Interviewer: The target is an HPr-rel-A system PqqD family protein from Pseudomonadota, with this sequence: MHRYRAAPAATLRIEPLDSLTLIYHRTSGITHVVDSPVPELIAALDNQTLTLDEALAALAAAHDLIDPDRAALAARLGELTQAGLVEQV

The starting nanobody is: QVQLVETGGGLVQPGGSLRLSCTASGFTSTDLTDNWVRQAPGKGLEWLSSINYAGTRITYADSVKGRFTISRDNAKNTLYLQMNSLQPDDTAVYFCARIIRIFPSLFKLYWGQGTQVTVSS

Predicted starting complex, target first:
């Protein structure tokens, strides 16, 4: 069972730009553009380690996921891990 | 490698018009959205307009709707912003920004260097 945590807050600069969220990752020097539920997911993983199911529950509680898709969230965590915005522990 | 270069900024009187261009080079993906963004002195970034590669989805911020027009010429790899009825509060550095999908839910943002627009008597 994999556990996930957001990259350390000191390595991220998160900026709103109207309806978009920009995430500058200081370690890689890359700026990403993300949409819901990525900002919410990163916030849920900040300074804590969650399993996929715990992350799913956290997002469902935030009411942005009416019918959460476990496979879609797993794929999203994989993408964020490859980009370095999330760490797999 | 990849590059976005804005041109066409300058000094213009209130009520005037200006056309900005942004020339792209080195990009290979067409799964992209191009944007104009500005930053007024001492302020944050303000998103102005977006256009997809095909030119079929265009959006504007309320602050510029009806005055600014985004367009593109894919044969020239160039993005445009036609700005009409300019007022002093349109004074800013204007950036083109390219957003390219790298994963289904994750995009990479590229910026140009910006071009100064000054609206003043």
């Amino acid at each position: 069972m994999h556990r996930y945590r957001a990259a350390p807050a000191a390595t991220l600069r998160i900026e709103p730009l109207d309806s978009l969220t920009l995430i500058y990752h200081r370690t890689s020097g890359i700026t990403h553009v993300v949409d819901s539920p990525v900002p919410e997911l990163i916030a849920a993983l900040d300074n804590q380690t969650l399993t996929l199911d715990e992350a799913l529950a956290a997002l469902a509680a935030a009411h942005d996921l009416i019918d959460p898709d476990r496979a879609a969230l797993a794929a999203r965590l994989g993408e964020l891990t490859q980009a370095g915005l999330v760490e797999q522990v | 490698q990849v590059q976005l270069v804005e041109t066409g900024g300058g000094l213009v009187q209130p009520g005037g018009s200006l056309r900005l261009s942004c020339t792209a080079s080195g990009f290979t993906s067409t799964d992209l959205t191009d944007n104009w963004v500005r930053q007024a002195p001492g302020k944050g970034l303000e998103w102005l307009s977006s256009i997809n590669y095909a030119g079929t989805r265009i959006t504007y911020a309320d602050s510029v709707k009806g005055r600014f027009t985004i367009s593109r010429d894919n044969a020239k790899n160039t993005l445009y912003l036609q700005m009409n009825s300019l007022q002093p509060d349109d004074t800013a550095v204007y950036f083109c920004a390219r957003i390219i999908r790298i994963f289904p839910s994750l995009f990479k943002l590229y910026w140009g260097q910006g071009t100064q627009v000054t609206v003043s008597s």

Designer: All structures and binding effects here are computed, not measured.

Interviewer: What happens with F107V, in the binder's CDR3 loop?

Designer: F107 lies against the target's V33, and their backbones share a hydrogen bond. The replacement brings a large predicted loss, with no reliable binding pose. Valine branches close to the backbone, which may disturb that pairing.

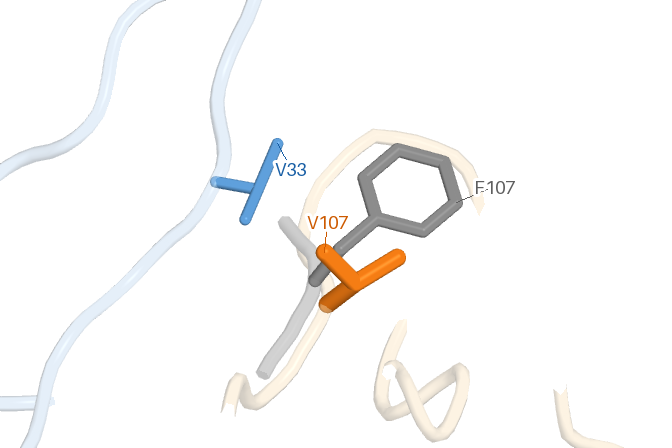
F107V beside target V33, with the old side chain gray, the new one orange and target residues blue. The close-ups each come from a single predicted structure, whose polar contacts are dashed; some don't hold up in repeat predictions, and the text doesn't count them.

Interviewer: And P104K with S105K, in the same loop?

Designer: P104 grazes E79 on a target helix, while S105 hydrogen-bonds to E79 and touches target R76. The predicted loss is large, and the binder cannot be placed with confidence. Lysine near R76 may be repelled, but either replacement could be responsible.

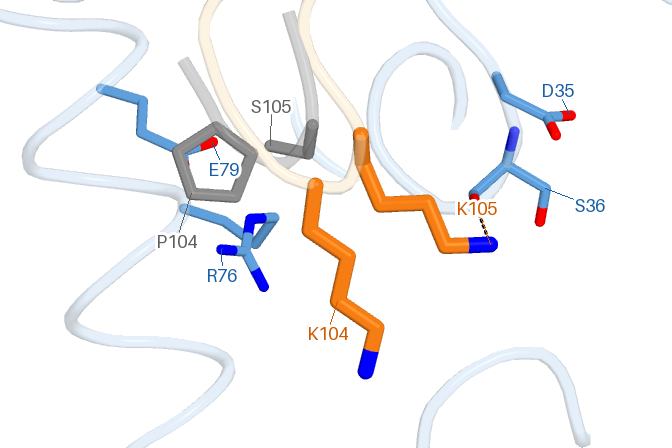
P104K and S105K with target D35, S36, R76 and E79.

Interviewer: What about L109Y, further along CDR3?

Designer: L109 rests on the target's strand residues L22, T31 and V33, and pairs with the backbone of T31. Tyrosine gives a large predicted loss. No dependable pose emerges, perhaps because its long, polar-tipped ring does not fit where leucine does.

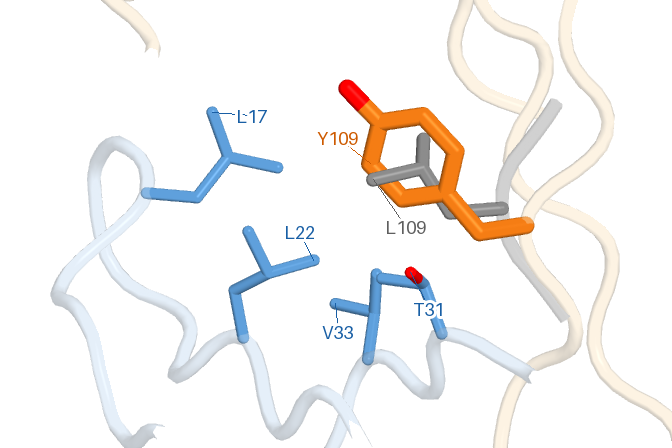
L109Y among target L17, L22, T31 and V33.

Interviewer: How does S105T fare?

Designer: The serine touches target R76 and bonds to E79. This design also shows a large predicted loss, leaving the pose uncertain. Threonine keeps the hydroxyl, so its extra methyl may crowd the site or alter the loop's shape. The start remains the best design so far.

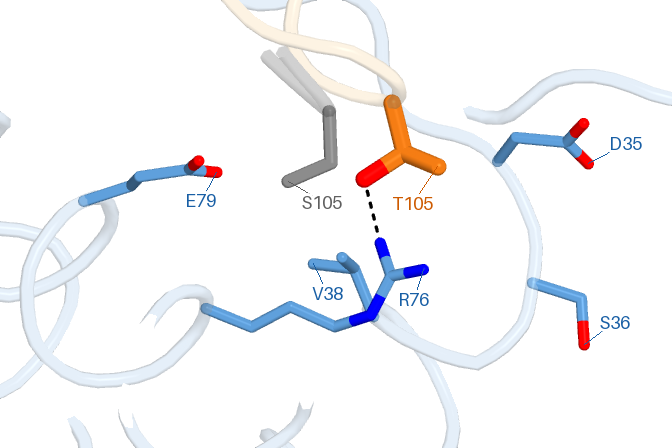
S105T with target D35, S36, V38, R76 and E79.

Interviewer: What do F107N and K108R do together?

Designer: F107 covers target V33, and K108, also in CDR3, leans on the target's strand residue I30. Together they give a predicted gain, and both carry forward. N107 keeps the backbone pairing and adds a hydrogen bond to V33's backbone, while R108 still meets I30. The added bond may help, though neither replacement can take the credit alone.

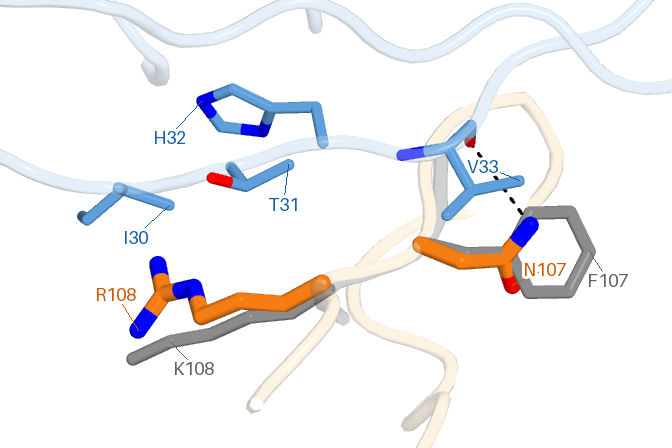
F107N and K108R along target I30, T31, H32 and V33.

Interviewer: From that design, what does R108F do?

Designer: R108 lies against target I30, and replacing it produces a predicted loss. Phenylalanine touches both I30 and target H32, so the contacts do not explain the result. Arginine stays.

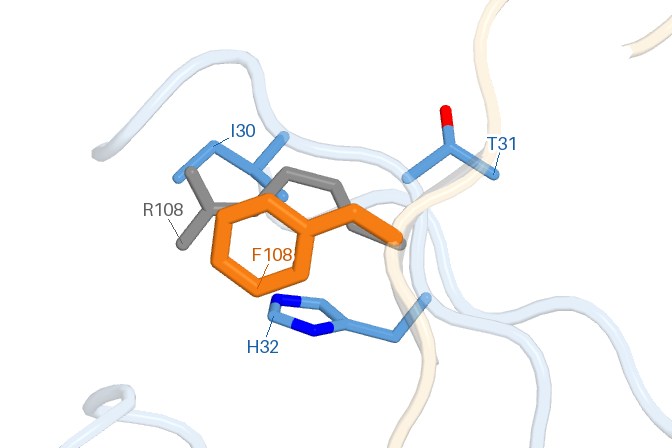
R108F near target I30, T31 and H32.

Interviewer: And S105H?

Designer: Here S105 hydrogen-bonds to target E79 through both backbone and side chain. Histidine yields a predicted gain, making this the best design so far. It keeps those bonds and presses against target R76 and E79, so the ring probably covers the helix better. Elsewhere, the binder's framework V37 gains contact with target L17, while N107 loses its added bond.

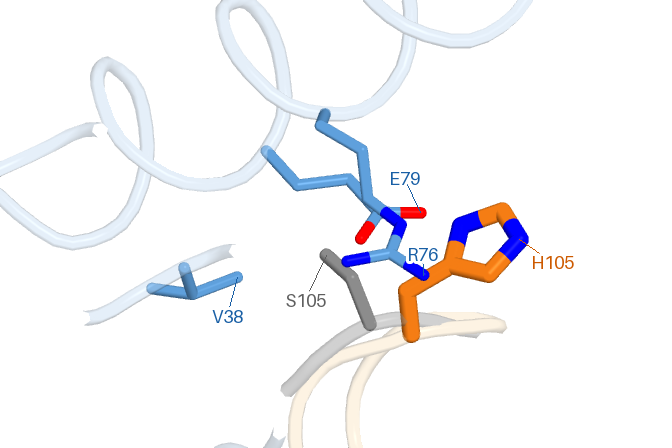
S105H with target V38, R76 and E79.

Interviewer: What comes of F103T?

Designer: F103, in CDR3, lies across the target's helix residues E79 and Q82. The result is a large predicted loss. Threonine touches and hydrogen-bonds to E79 but no longer reaches Q82. The binder's H105 loses its bonds to E79 and V37 leaves target L17, although N107 regains its added bond. The phenyl ring may help seat the whole loop.

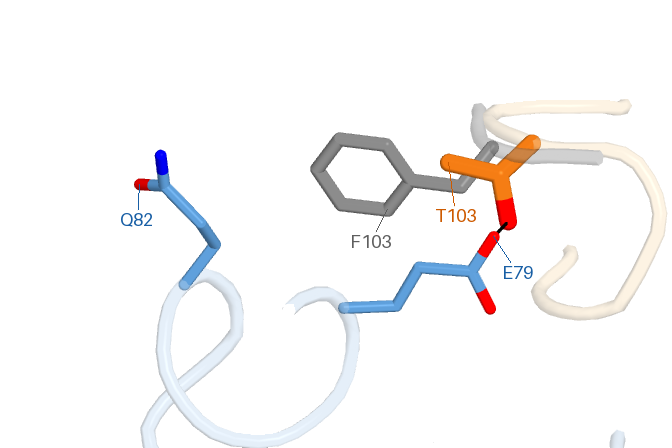
F103T beside target E79 and Q82.

Interviewer: How about F103R with L106T?

Designer: F103 meets target E79 and Q82, and CDR3's L106 rests on the target's strand residue H32. There is a large predicted loss, with no trustworthy pose. Removing two hydrophobic side chains may loosen the loop's hold, but their effects cannot be separated.

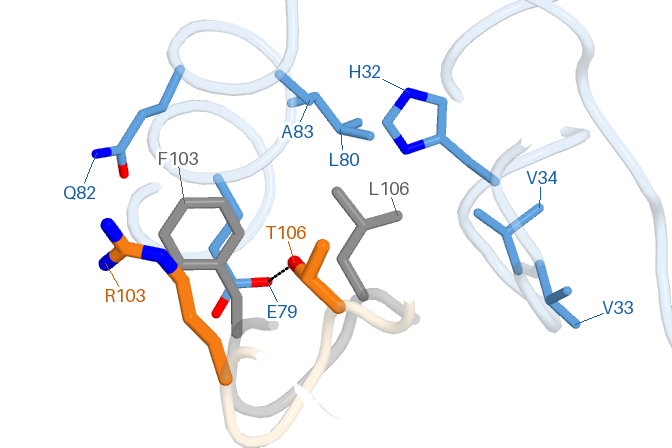
F103R and L106T with target H32, V33, V34, E79, L80, Q82 and A83.

Interviewer: And F103W?

Designer: This swaps the ring lying on target E79 and Q82 for a bigger one, and the predicted loss is large. Tryptophan touches the same residues, so the contacts offer no explanation. Being aromatic is apparently not enough, and F103 stays.

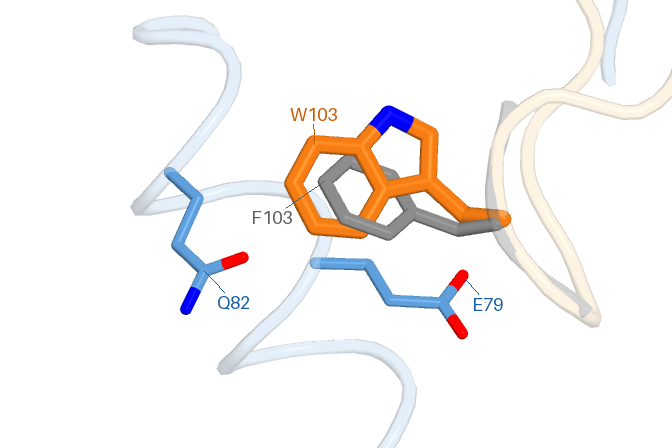
F103W next to target E79 and Q82.

Interviewer: What does N107S change?

Designer: In the best design so far, N107 holds target V33 only backbone to backbone. Serine brings a predicted gain and is kept. The contact is unchanged, so the reason is unclear, though a small polar side chain may suit a position that works through its backbone.

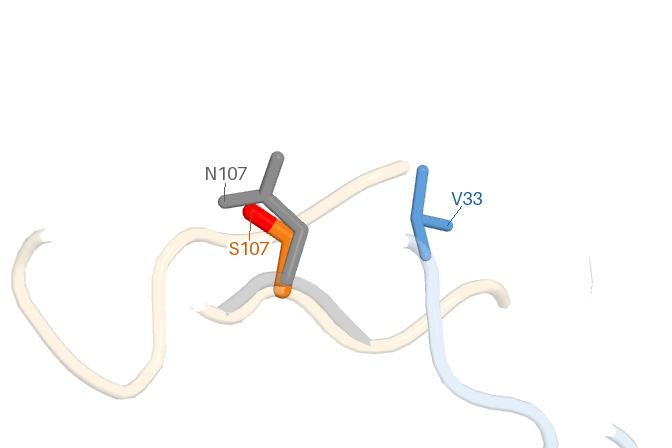
N107S beside target V33.

Interviewer: What about F103R with R108N?

Designer: F103 sits on target E79 and Q82, and R108 on target I30. The pair shows a predicted loss. Those contacts all persist, and R103 even adds a hydrogen bond to Q82, so the cause is not evident. An extra hydrogen bond does not guarantee a better design.

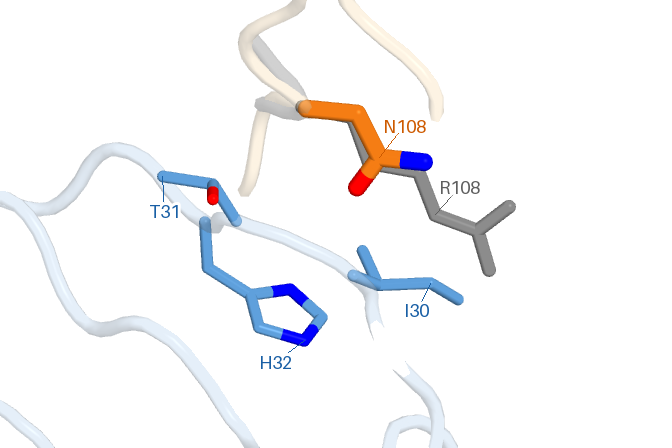
R108N with target I30, T31 and H32.

Interviewer: How do L106W and R108W fare?

Designer: L106 now sits between the target's strand and helix, only brushing H32, V33, V34, E79, L80 and A83, while R108 touches target I30. A large predicted loss follows, and no convincing complex forms. The space around L106 may be too tight for tryptophan, though position 108 could contribute too.

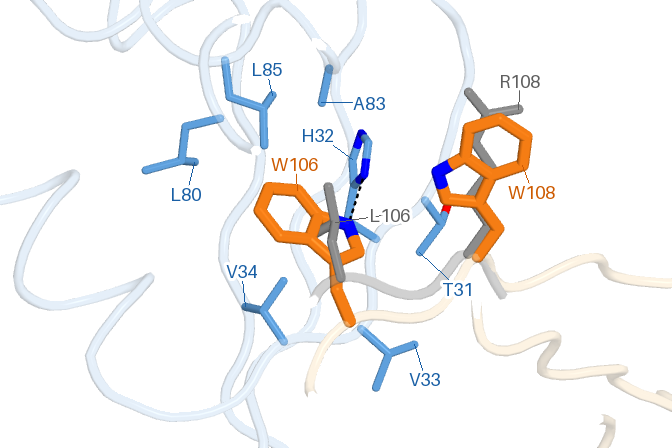
L106W and R108W with target T31, H32, V33, V34, L80, A83 and L85.

Interviewer: And S107R with L109T?

Designer: S107 and L109 pair with the backbones of target V33 and T31 respectively, and the leucine also covers target L22, T31 and V33. This design suffers a large predicted loss and has no reliable pose. Threonine may cover that patch poorly, or arginine may crowd the paired backbones.

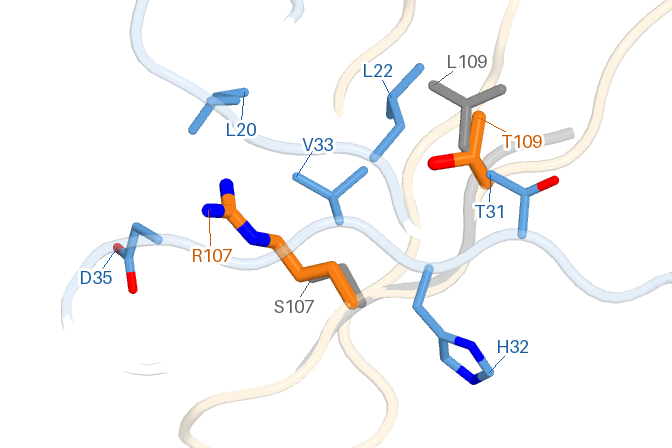
S107R and L109T with target L20, L22, T31, H32, V33 and D35.

Interviewer: What happens with F103D?

Designer: The phenylalanine rests against target E79 and Q82. Aspartate causes a large predicted loss. It loses Q82 and puts a negative charge close to E79, so repulsion probably adds to the cost of removing the ring.

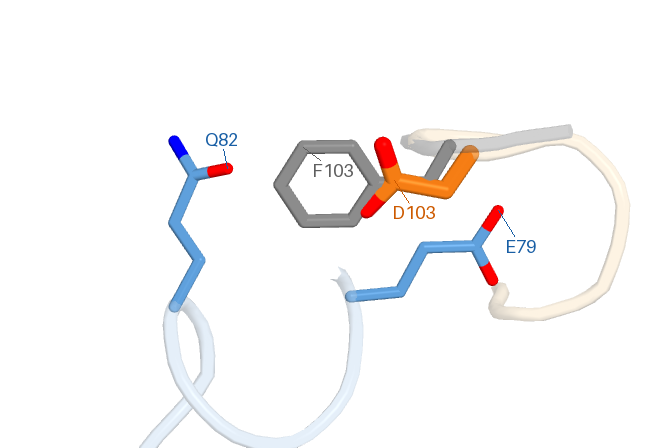
F103D near target E79 and Q82.

Interviewer: What about H105Y?

Designer: H105 touches target R76 and E79 and hydrogen-bonds to the latter. Tyrosine gives a predicted gain and carries forward. It keeps R76 but trades E79 for contact with target D35 and P37, and its backbone pairs with that of D35. This probably extends the binder's hold along the target strand.

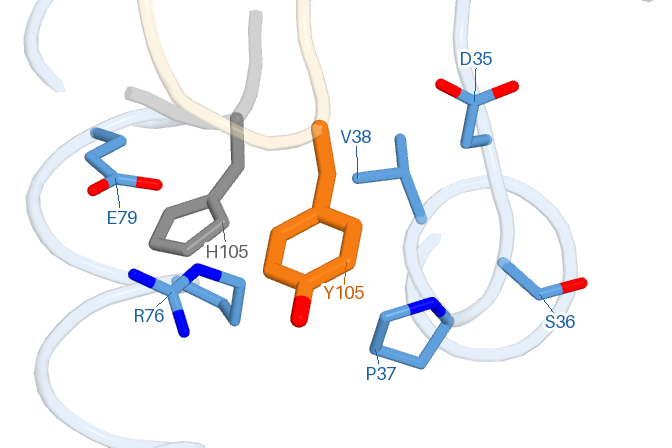
H105Y among target D35, S36, P37, V38, R76 and E79.

Interviewer: How does I99V with F103R turn out?

Designer: I99, in CDR3, touches target V33, and F103 now rests on target E79 alone. The outcome is a predicted loss. Both new residues keep those partners, but the binder's Y105 shifts from target D35 and P37 to A75 and E79, giving up its backbone pairing with D35. That shift may be the cost, whichever replacement drives it.

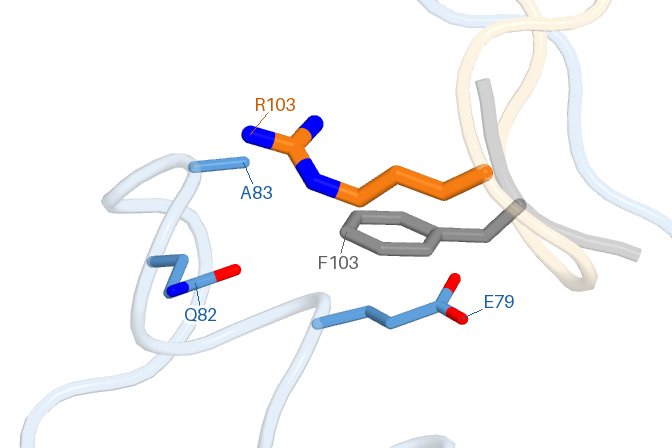
F103R with target E79, Q82 and A83.

Interviewer: And I99L with Y105K?

Designer: I99 meets target V33, while Y105 lies against target D35, P37 and R76. The predicted loss is large. L99 keeps V33, and K105 keeps R76 and D35, backbone bond included, but loses P37. The binder's V37 also leaves target L17. Losing the ring may matter, although I99L could share the blame.

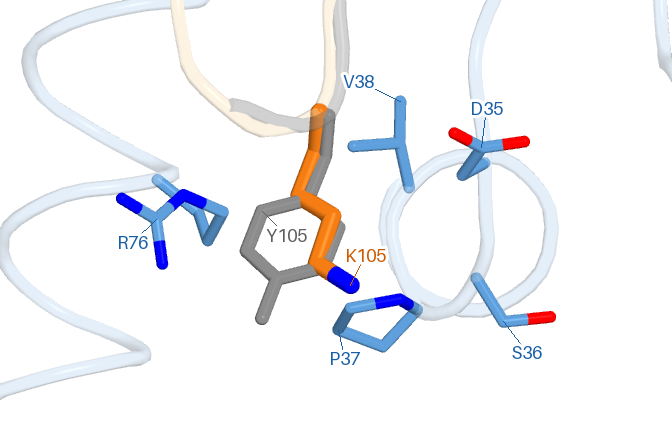
Y105K with target D35, S36, P37, V38 and R76.

Interviewer: Which design is best overall?

Designer: The one carrying S105Y, F107S and K108R relative to the start. It shows a large predicted gain over that design, with a confidently modelled interface. Its sequence is: QVQLVETGGGLVQPGGSLRLSCTASGFTSTDLTDNWVRQAPGKGLEWLSSINYAGTRITYADSVKGRFTISRDNAKNTLYLQMNSLQPDDTAVYFCARIIRIFPYLSRLYWGQGTQVTVSS

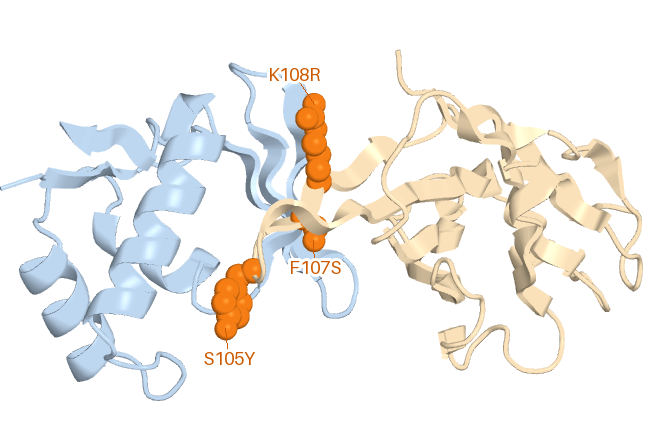
The whole final complex, with the target pale blue, the binder pale orange and side chains that differ from the start as orange spheres.

Interviewer: What does this target want from a binder?

Designer: The predictions favor a CDR3 that runs along the target's strand, with binder positions 105, 107 and 109 pairing backbone to backbone with target D35, V33 and T31. At 105 they favor a ring, tyrosine most of all, lying against target D35, P37 and R76. At 107, small polar serine does best among the residues tried.

They also favor keeping the binder's hydrophobic contacts: F103 on target E79, and L109 on target T31 and V33. Arginine does better than phenylalanine at 108, beside target I30. The binder's I99 and L106 touch target V33 and H32, but neither is varied alone. Its framework V37 and W47, which are never varied, cover target L17, with W47 also reaching D18.

The predictions argue against side chains that branch near the backbone at 105 and 107, tyrosine at 109, and threonine, tryptophan or a negative charge at 103. Lysine at 105, arginine at 103 and replacements of L106 also look unfavorable, though that evidence comes only from paired replacements.